The target was a LysR family substrate-binding domain-containing protein from Streptomyces, possibly represented here by a single domain. Its binding site combined acidic and basic side chains with a hydrophobic patch.

Target sequence: MDVAYVRRPVQEDGLELRPLYREPRVAMLPDGHRLAGKQEVSLADLDGETWLHYADPRPGDLPIRTIEEKFECVAAGTAITLVPRSVAEQYSRPDISYVPVTDAEPDQVLLAWAAGRPSPLITAFVDAAQSLG

Starting antibody Fv: VH: EVKLVESGPELKKPGETVKISCKASGFKLTNFKMNWVKQAPGKGLKWMGWINAGTGETTYADDFKGRFAFSLETSASTAYLQINNLKNEDTATYFCARDSPFGHSFHYWGQGTTLTVSS VL: DIVMTQAPATLSVTPGDRVSLSCRASQSILDTLYWYQQKSHESPRLLLKYADELDSGIPSRFSGSGSGSDFTLTINSVEPEDVGMYYCQNHDYYSSTFGGGTKLEIK

The predicted pose of the binder on its target:
């Protein structure tokens, strides 16, 4: 059974997609950043910052390797980025701070599988995954 | 304050070239993609594509591959739309619009540049 | 290519009316659907993100609903200043399409 989790944007050609959930994005900042420790910020508060260039979604992103690279860039103080709240909850470092961003567009997680591939098993799996959140 | 200010109206003849500017202020242009949107008189909005101001990468919608070129002058915080070999059908208002980080909403728009192409 | 179809083409209303504008995608776009208002001779103004999230500064009389391929913009109590064109848009890294628009006018 070939079902994958994907995040937006995703190239939809040849794929069936089912939304699972949306989650907010938070700012990922160096610990000493001037905005570290705020309860929340807006995108306007971040307009003067240097952002990671690969923050644009790309086909086939691999979250684990991408996350480690993001951590190192931000910890070094060279850039900031936005990450899904779930990433902030899973990966804690003393040299990284996370701040909610009130007006950031949410991240969406979907299940994806090959189009035109009828499978009651895939459908049952997807329905179960959506019920668990 | 984020602002996008486009160059003034243009009157051109078929076969000429035009270069429309979009000057950004209040943010680092290199952090964002600049989108271009065409609106012919009395018609709806048509997305033309974007340029990633950080990488220089471009994407053009199918109808705008060929005669249209996006470019940047990052030291002047300015994005450009160039249209070569102008045709009467290029008569339109052209907007620049900044996307949001990791998003696709256009919260910030230029005021539009009106281009008239006539014999 | 995704086609965005808006209906009705024109909506004539009385101030205070509750109105609904339809946007339908030719295939599922899930919830990557944005709504814009454009008043005469002005730039478009972002109203809603992700189908149902108000942009900052937008009055609460605007609301959105829908997912997949059928979306609705609702204005709970139309005001004279709401006259203009309304566009839906699907926009992501690989595709972007505006709908044809709905004209809102006062009777």
């Amino acid at each position: 059974m070939d079902v994958a989790y994907v995040r937006r944007p995703v190239q939809e050609d040849g794929l069936e997609l089912r939304p699972l959930y949306r989650e907010p994005r938070v700012a990922m900042l160096p610990d000493g950043h001037r905005l570290a420790g705020k309860q929340e910020v807006s995108l306007a508060d971040l307009d003067g910052e240097t952002w990671l260039h690969y923050a644009d979604p790309r086909p086939g992103d691999l979250p684990i390797r991408t996350i480690e690279e993001k951590f190192e860039c931000v910890a070094a103080g060279t850039a900031i980025t936005l990450v899904p709240r779930s990433v902030a909850e899973q990966y804690s470092r003393p040299d990284i701070s996370y701040v909610p961003v009130t007006d950031a567009e949410p991240d969406q997680v979907l299940l994806a599988w090959a189009a035109g591939r009828p499978s009651p098993l895939i459908t049952a799996f997807v329905d179960a995954a959506q019920s668990l959140g | 304050e984020v602002k996008l200010v486009e160059s003034g109206p243009e009157l051109k003849k078929p076969g000429e070239t035009v270069k429309i500017s979009c000057k950004a202020s209040g943010f680092k242009l290199t952090n964002f993609k600049m989108n271009w949107v065409k609106q012919a008189p009395g018609k709806g909005l048509k997305w033309m594509g974007w340029i990633n101001a950080g990488t220089g990468e471009t994407t053009y919608a199918d109808d705008f591959k060929g005669r249209f070129a996006f470019s940047l002058e990052t030291s002047a915080s300015t994005a450009y739309l160039q249209i070569n070999n102008l045709k009467n059908e290029d008569t339109a208002t052209y907007f620049c619009a900044r996307d949001s980080p990791f998003g696709h909403s256009f919260h910030y728009w230029g005021q539009g540049t009106t281009l008239t192409v006539s014999s | 290519d995704i086609v965005m179809t808006q209906a009705p083409a024109t909506l004539s209303v009385t101030p205070g009316d509750r109105v609904s504008l339809s946007c339908r995608a030719s295939q599922s776009i899930l919830d990557t659907l944005y709504w814009y208002q454009q008043k005469s001779h002005e730039s478009p103004r972002l109203l809603l993100k992700y189908a149902d999230e108000l942009d900052s500064g937008i009055p609460s009389r605007f609301s959105g609903s829908g997912s997949g391929s059928d979306f609705t913009l609702t204005i709970n109590s139309v005001e004279p200043e709401d006259v203009g064109m309304y566009y839906c848009q699907n926009h992501d890294y690989y595709s972007s399409t505006f709908g044809g628009g709905t004209k809102l006018e006062i009777k």

Residues are numbered sequentially along each chain; antibody residues are marked heavy or light, and unmarked ones belong to the target. Initially, heavy CDR-H3 packed against L43, W51 and L82 and hydrogen-bonded to E105, while the light chain engaged R22. All structures and binding effects described here were predicted, and none was measured.

## Step 1: heavy F32Q

Heavy F32Q was computed to be unfavorable, and the starting sequence remained the working design. The CDR-H1 phenylalanine had only grazed target D47, yet with glutamine no reliable pose emerged, leaving no contacts to explain the result.

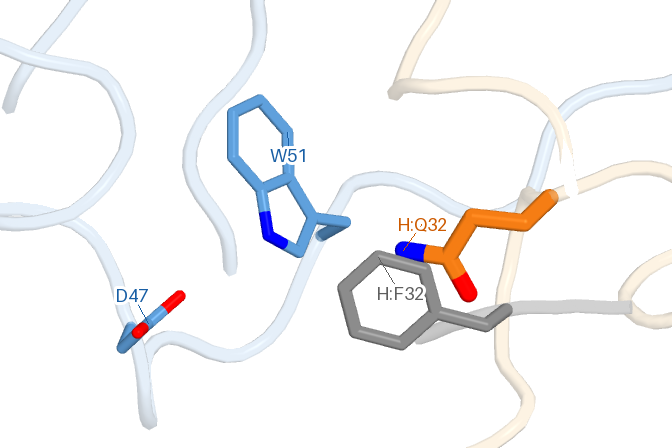
Heavy F32Q near target D47 and W51, with the old side chain gray, the new one orange and target residues blue. Dashes in these pictures mark polar contacts in a single prediction; the text counts only contacts that most of the models share.

## Step 2: light I29V

Light I29V was computed to be neutral and was not kept. Neither side chain made lasting target contact from this CDR-L1 position. Heavy T30 gained a backbone hydrogen bond to H53, without evident benefit.

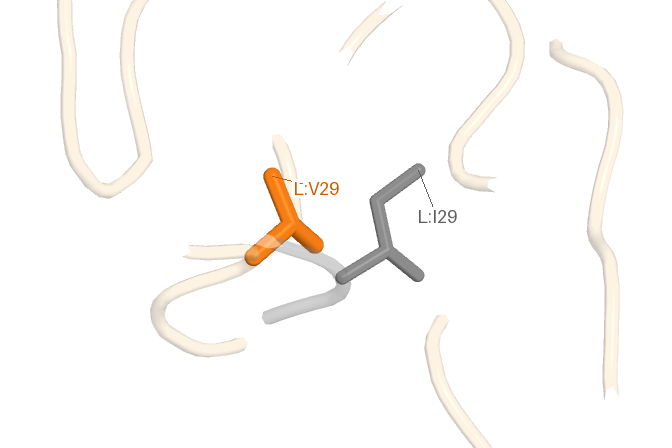
Light I29V, with no target residue close enough to draw.

## Step 3: heavy G26H

Introducing heavy G26H made little computed difference, so glycine stayed. Both residues merely brushed target D47 from CDR-H1. Light Y94 lost its packing on V10 and Q11, which suggested that those contacts mattered little.

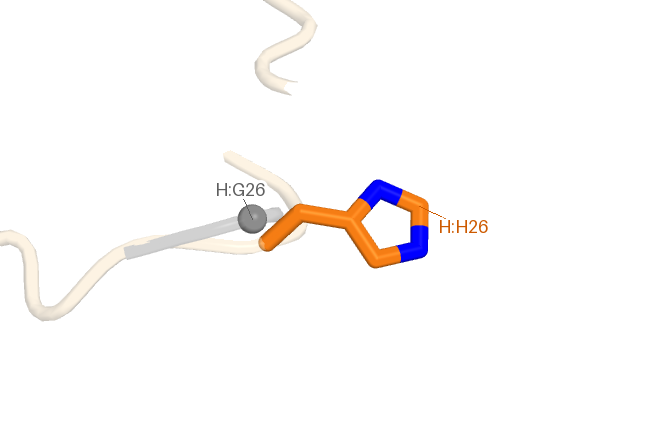
Heavy G26H, with no target residue within drawing range.

## Step 4: heavy N31D

Heavy N31D was computed to be favorable and entered the working design. The CDR-H1 asparagine had hydrogen-bonded to the E49 backbone and packed on W51. Aspartate kept that packing, hydrogen-bonded to the W51 backbone and to H53, and formed a salt bridge with R58. A similarly sized but charged side chain plausibly suited these hydrogen-bond donors and the nearby arginine. Heavy F32 also settled against W51.

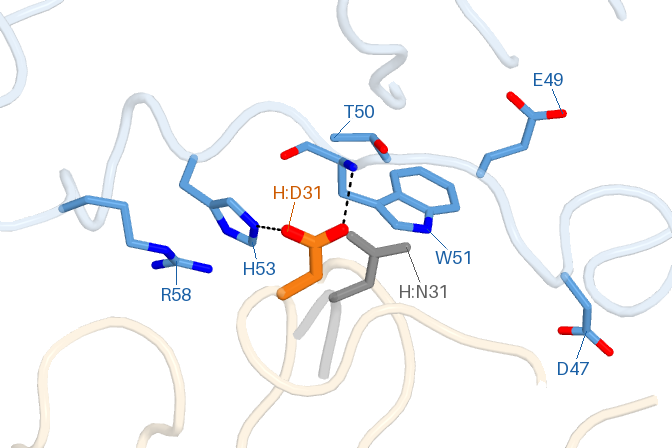
Heavy N31D among target E49, W51, H53 and R58.

## Step 5: light E53M

For light E53M the computed effect was favorable, and the mutation was carried forward. The CDR-L2 glutamate had formed a salt bridge with R22 and packed on P106, whereas methionine lay against D103. Removing a negative charge near this acidic target loop may have outweighed the lost bridge, especially as light D31 still paired with R22.

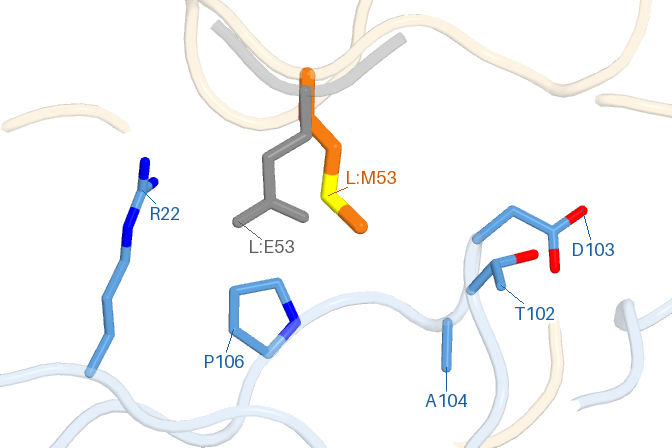
Light E53M beside target R22, D103 and P106.

## Step 6: light D31E/M53Y

Together, light D31E/M53Y were computed to be neutral, and neither was retained. In CDR-L1, glutamate reproduced the aspartate's salt bridge with R22 and hydrogen bond to Q108. Tyrosine traded the methionine's contact with D103 for packing on R22 and P106. Both substitutions preserved charge, which may explain the tolerance, although opposing effects could have cancelled.

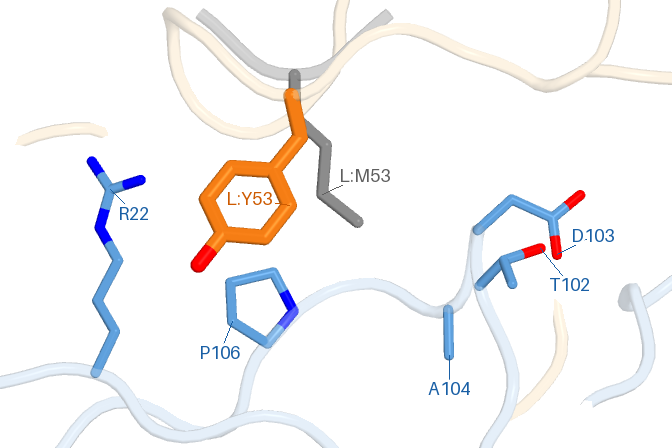
Light M53Y near target R22, D103 and P106.

## Step 7: heavy F102Q

Heavy F102Q left the computed outcome essentially unchanged and was set aside. The CDR-H3 phenylalanine had packed on R25, W51, Y54 and L82. Glutamine kept the L82 packing and hydrogen-bonded to T81 and the L82 backbone, while its own backbone bonded to R25. Polar contacts apparently compensated for the lost aromatic surface.

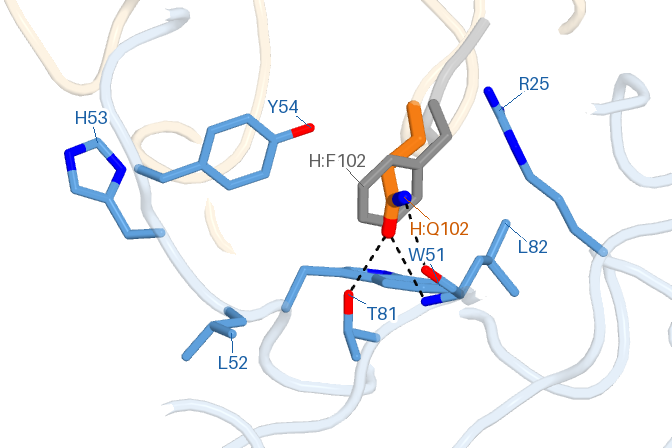
Heavy F102Q among target R25, W51, Y54, T81 and L82.

## Step 8: heavy N52D

The effect of heavy N52D was computed to be negligible, and asparagine was retained. This CDR-H2 residue had by now only marginal contact with target D56. Aspartate brought like charges together, but the position was perhaps too loosely engaged for repulsion to matter.

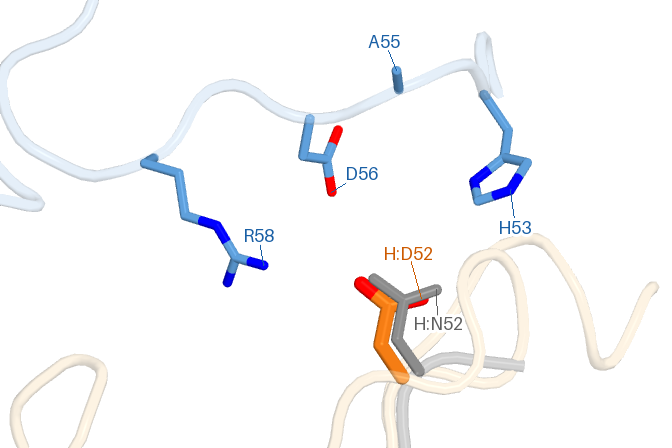
Heavy N52D near target D56 and R58.

## Step 9: heavy E57D

Heavy E57D was computed to be neutral and was not adopted. The CDR-H2 glutamate had lacked a persistent partner, while the shorter aspartate formed a salt bridge with R58. Exposed ion pairs often contribute little because water competes for both charges, as may have happened here.

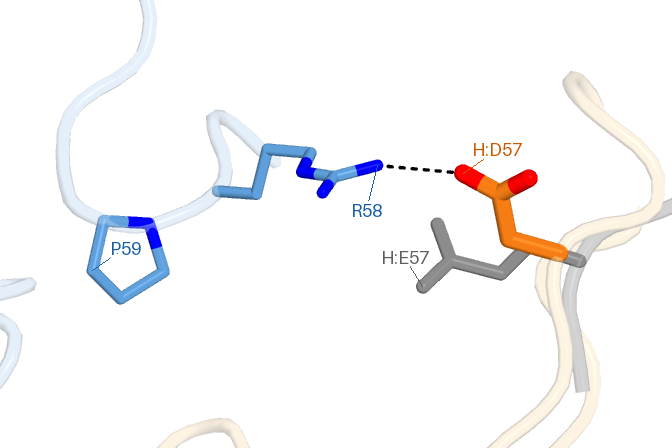
Heavy E57D beside target R58 and P59.

## Step 10: heavy E57S/Y108W

The pair heavy E57S/Y108W was computed to be unfavorable and was discarded. Serine only skimmed R58 and D61, replacing a glutamate with no stable contact. In CDR-H3, tryptophan lost the hydrogen bond that tyrosine had made to D47. The missing hydroxyl was a plausible cause, but neither mutation was tested alone.

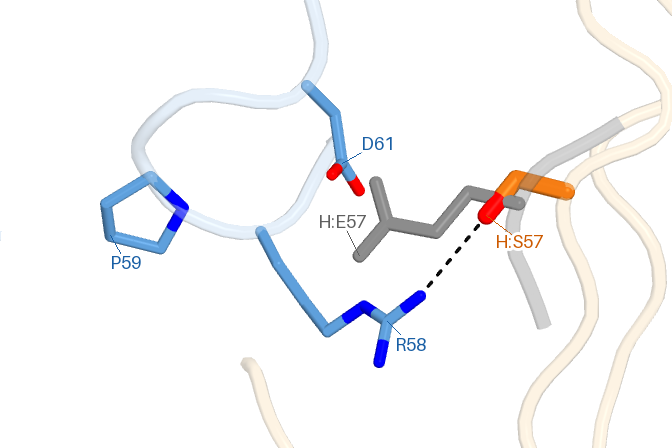
Heavy E57S near target R58, P59 and D61.

## Step 11: heavy P101T

With heavy P101T the computed effect was unfavorable, so proline stayed. Proline had packed on L43 and W51; threonine kept W51 but exchanged L43 for L82. The compact, nonpolar ring probably fitted this patch better, and its restricted backbone may have helped shape CDR-H3.

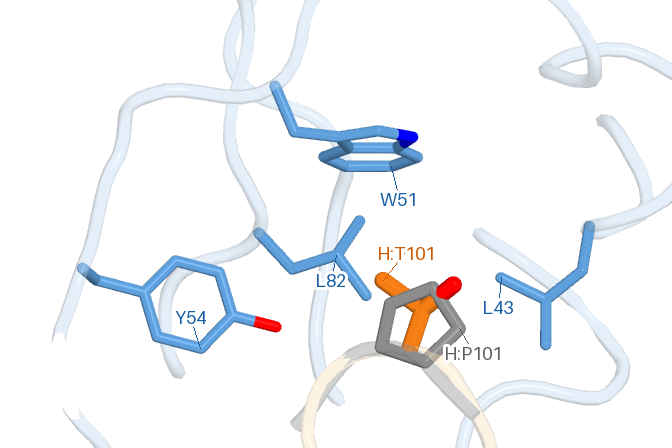
Heavy P101T against target L43, W51 and L82.

## Step 12: heavy P101L/G103E

Heavy P101L/G103E was computed to be unfavorable and was dropped. Leucine packed on H53, abandoning the proline's contacts with L43 and W51. Where glycine had scarcely met E105, glutamate packed on L43, A104 and E105 and hydrogen-bonded to the E105 backbone, bringing like charges close. Heavy S100 lost its hydrogen bond to E105. Either mutation could have been responsible.

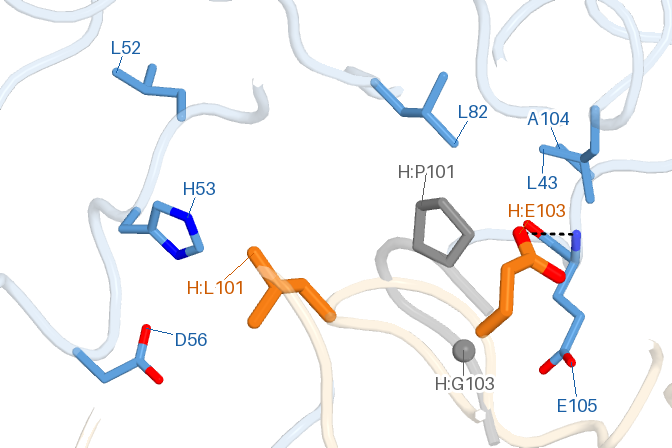
Heavy P101L/G103E near target L43, H53, A104 and E105, with the old binder laid onto the new pose.

## Step 13: heavy F102L, light M53E

Combining heavy F102L with light M53E was computed to be strongly unfavorable, and the working design stood. No dependable pose remained to explain the loss. The pair removed the ring that had packed on R25, W51, Y54 and L82 and reversed the favorable mutation of step 5, but their shares could not be separated.

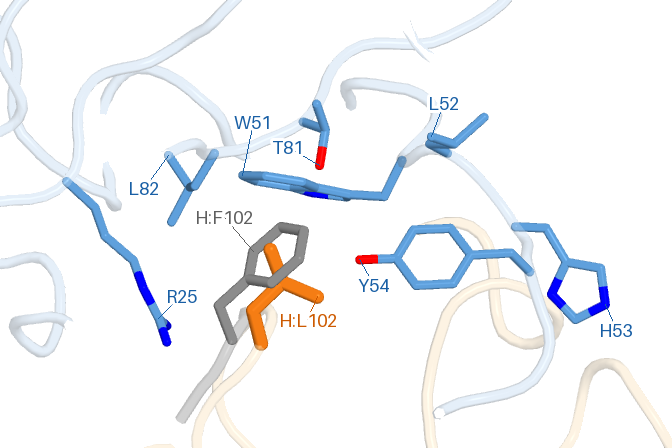
Heavy F102L among target R25, W51, Y54 and L82.

## Step 14: heavy G103E

On its own, heavy G103E was computed to be unfavorable, and glycine was kept. Glutamate made the same contacts as in step 12, while heavy S100 again lost its bond to E105 and heavy P101 lost L43. Crowding and charge repulsion probably disturbed these neighbors, so more contact at one position did not improve the interface.

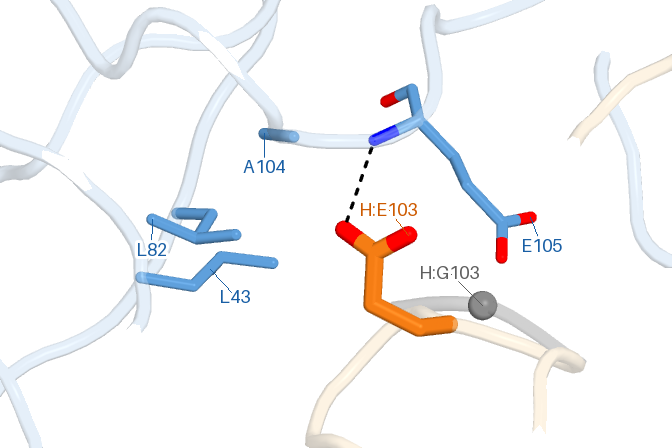
Heavy G103E beside target L43, A104 and E105.

## Step 15: heavy F32Q, light D31E

Heavy F32Q with light D31E was computed to be favorable, and both joined the working design. Glutamine packed on Y54, where phenylalanine had rested on W51. Heavy D31 likewise left W51, packing on Y54 and hydrogen-bonding to the Y54 and A55 backbones. Light E31 kept the bond to Q108 but exchanged the R22 salt bridge for packing on P19.

Neither mutation could be credited alone. The contrast with step 1 suggested that heavy Q32 depended on its context, perhaps on the adjacent heavy D31.

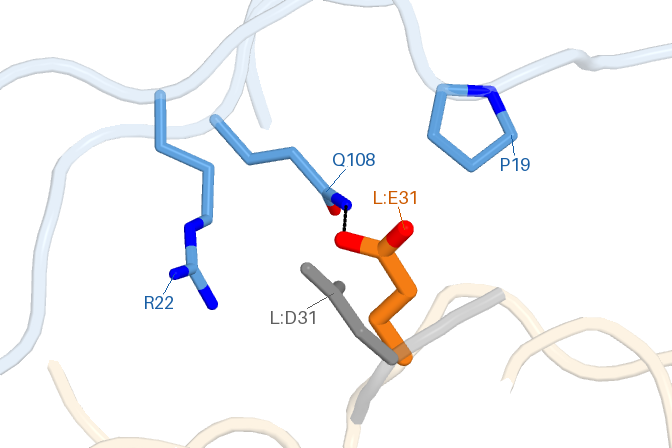
Light D31E near target P19, R22 and Q108.

## The resulting design and what the target favored

The best design carried heavy N31D/F32Q and light D31E/E53M. It was predicted to be far better than the start, with moderate confidence in the modelled interface.

Final sequence: VH: EVKLVESGPELKKPGETVKISCKASGFKLTDQKMNWVKQAPGKGLKWMGWINAGTGETTYADDFKGRFAFSLETSASTAYLQINNLKNEDTATYFCARDSPFGHSFHYWGQGTTLTVSS VL: DIVMTQAPATLSVTPGDRVSLSCRASQSILETLYWYQQKSHESPRLLLKYADMLDSGIPSRFSGSGSGSDFTLTINSVEPEDVGMYYCQNHDYYSSTFGGGTKLEIK

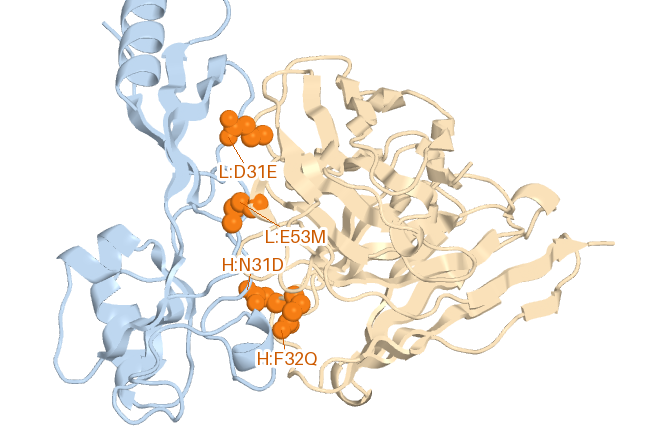
The final complex, with the target pale blue, the binder pale orange and side chains differing from the start as orange spheres.

The predictions favored an interface centered on target Y54 and E105. Around Y54, they favored aspartate at heavy 31 to accept backbone hydrogen bonds, with glutamine at heavy 32 in this context. Proline at heavy 101 covered L43, W51 and Y54, and phenylalanine at heavy 102 packed broadly beside it, although glutamine had been tolerated there. E105 was held by hydroxyl-bearing heavy S100, heavy S105 and light Y34, while heavy Y108 hydrogen-bonded to D47. On the light chain, light L30 supplied hydrophobic packing near P19, light E31 bonded to Q108, and light Y50 and light D52 engaged R22.

The predictions argued against replacing heavy P101 and against glutamate near the target's D103–E105 loop, where glycine was preferred at heavy 103 and an uncharged residue at light 53. A salt bridge alone was no assurance of better predicted binding.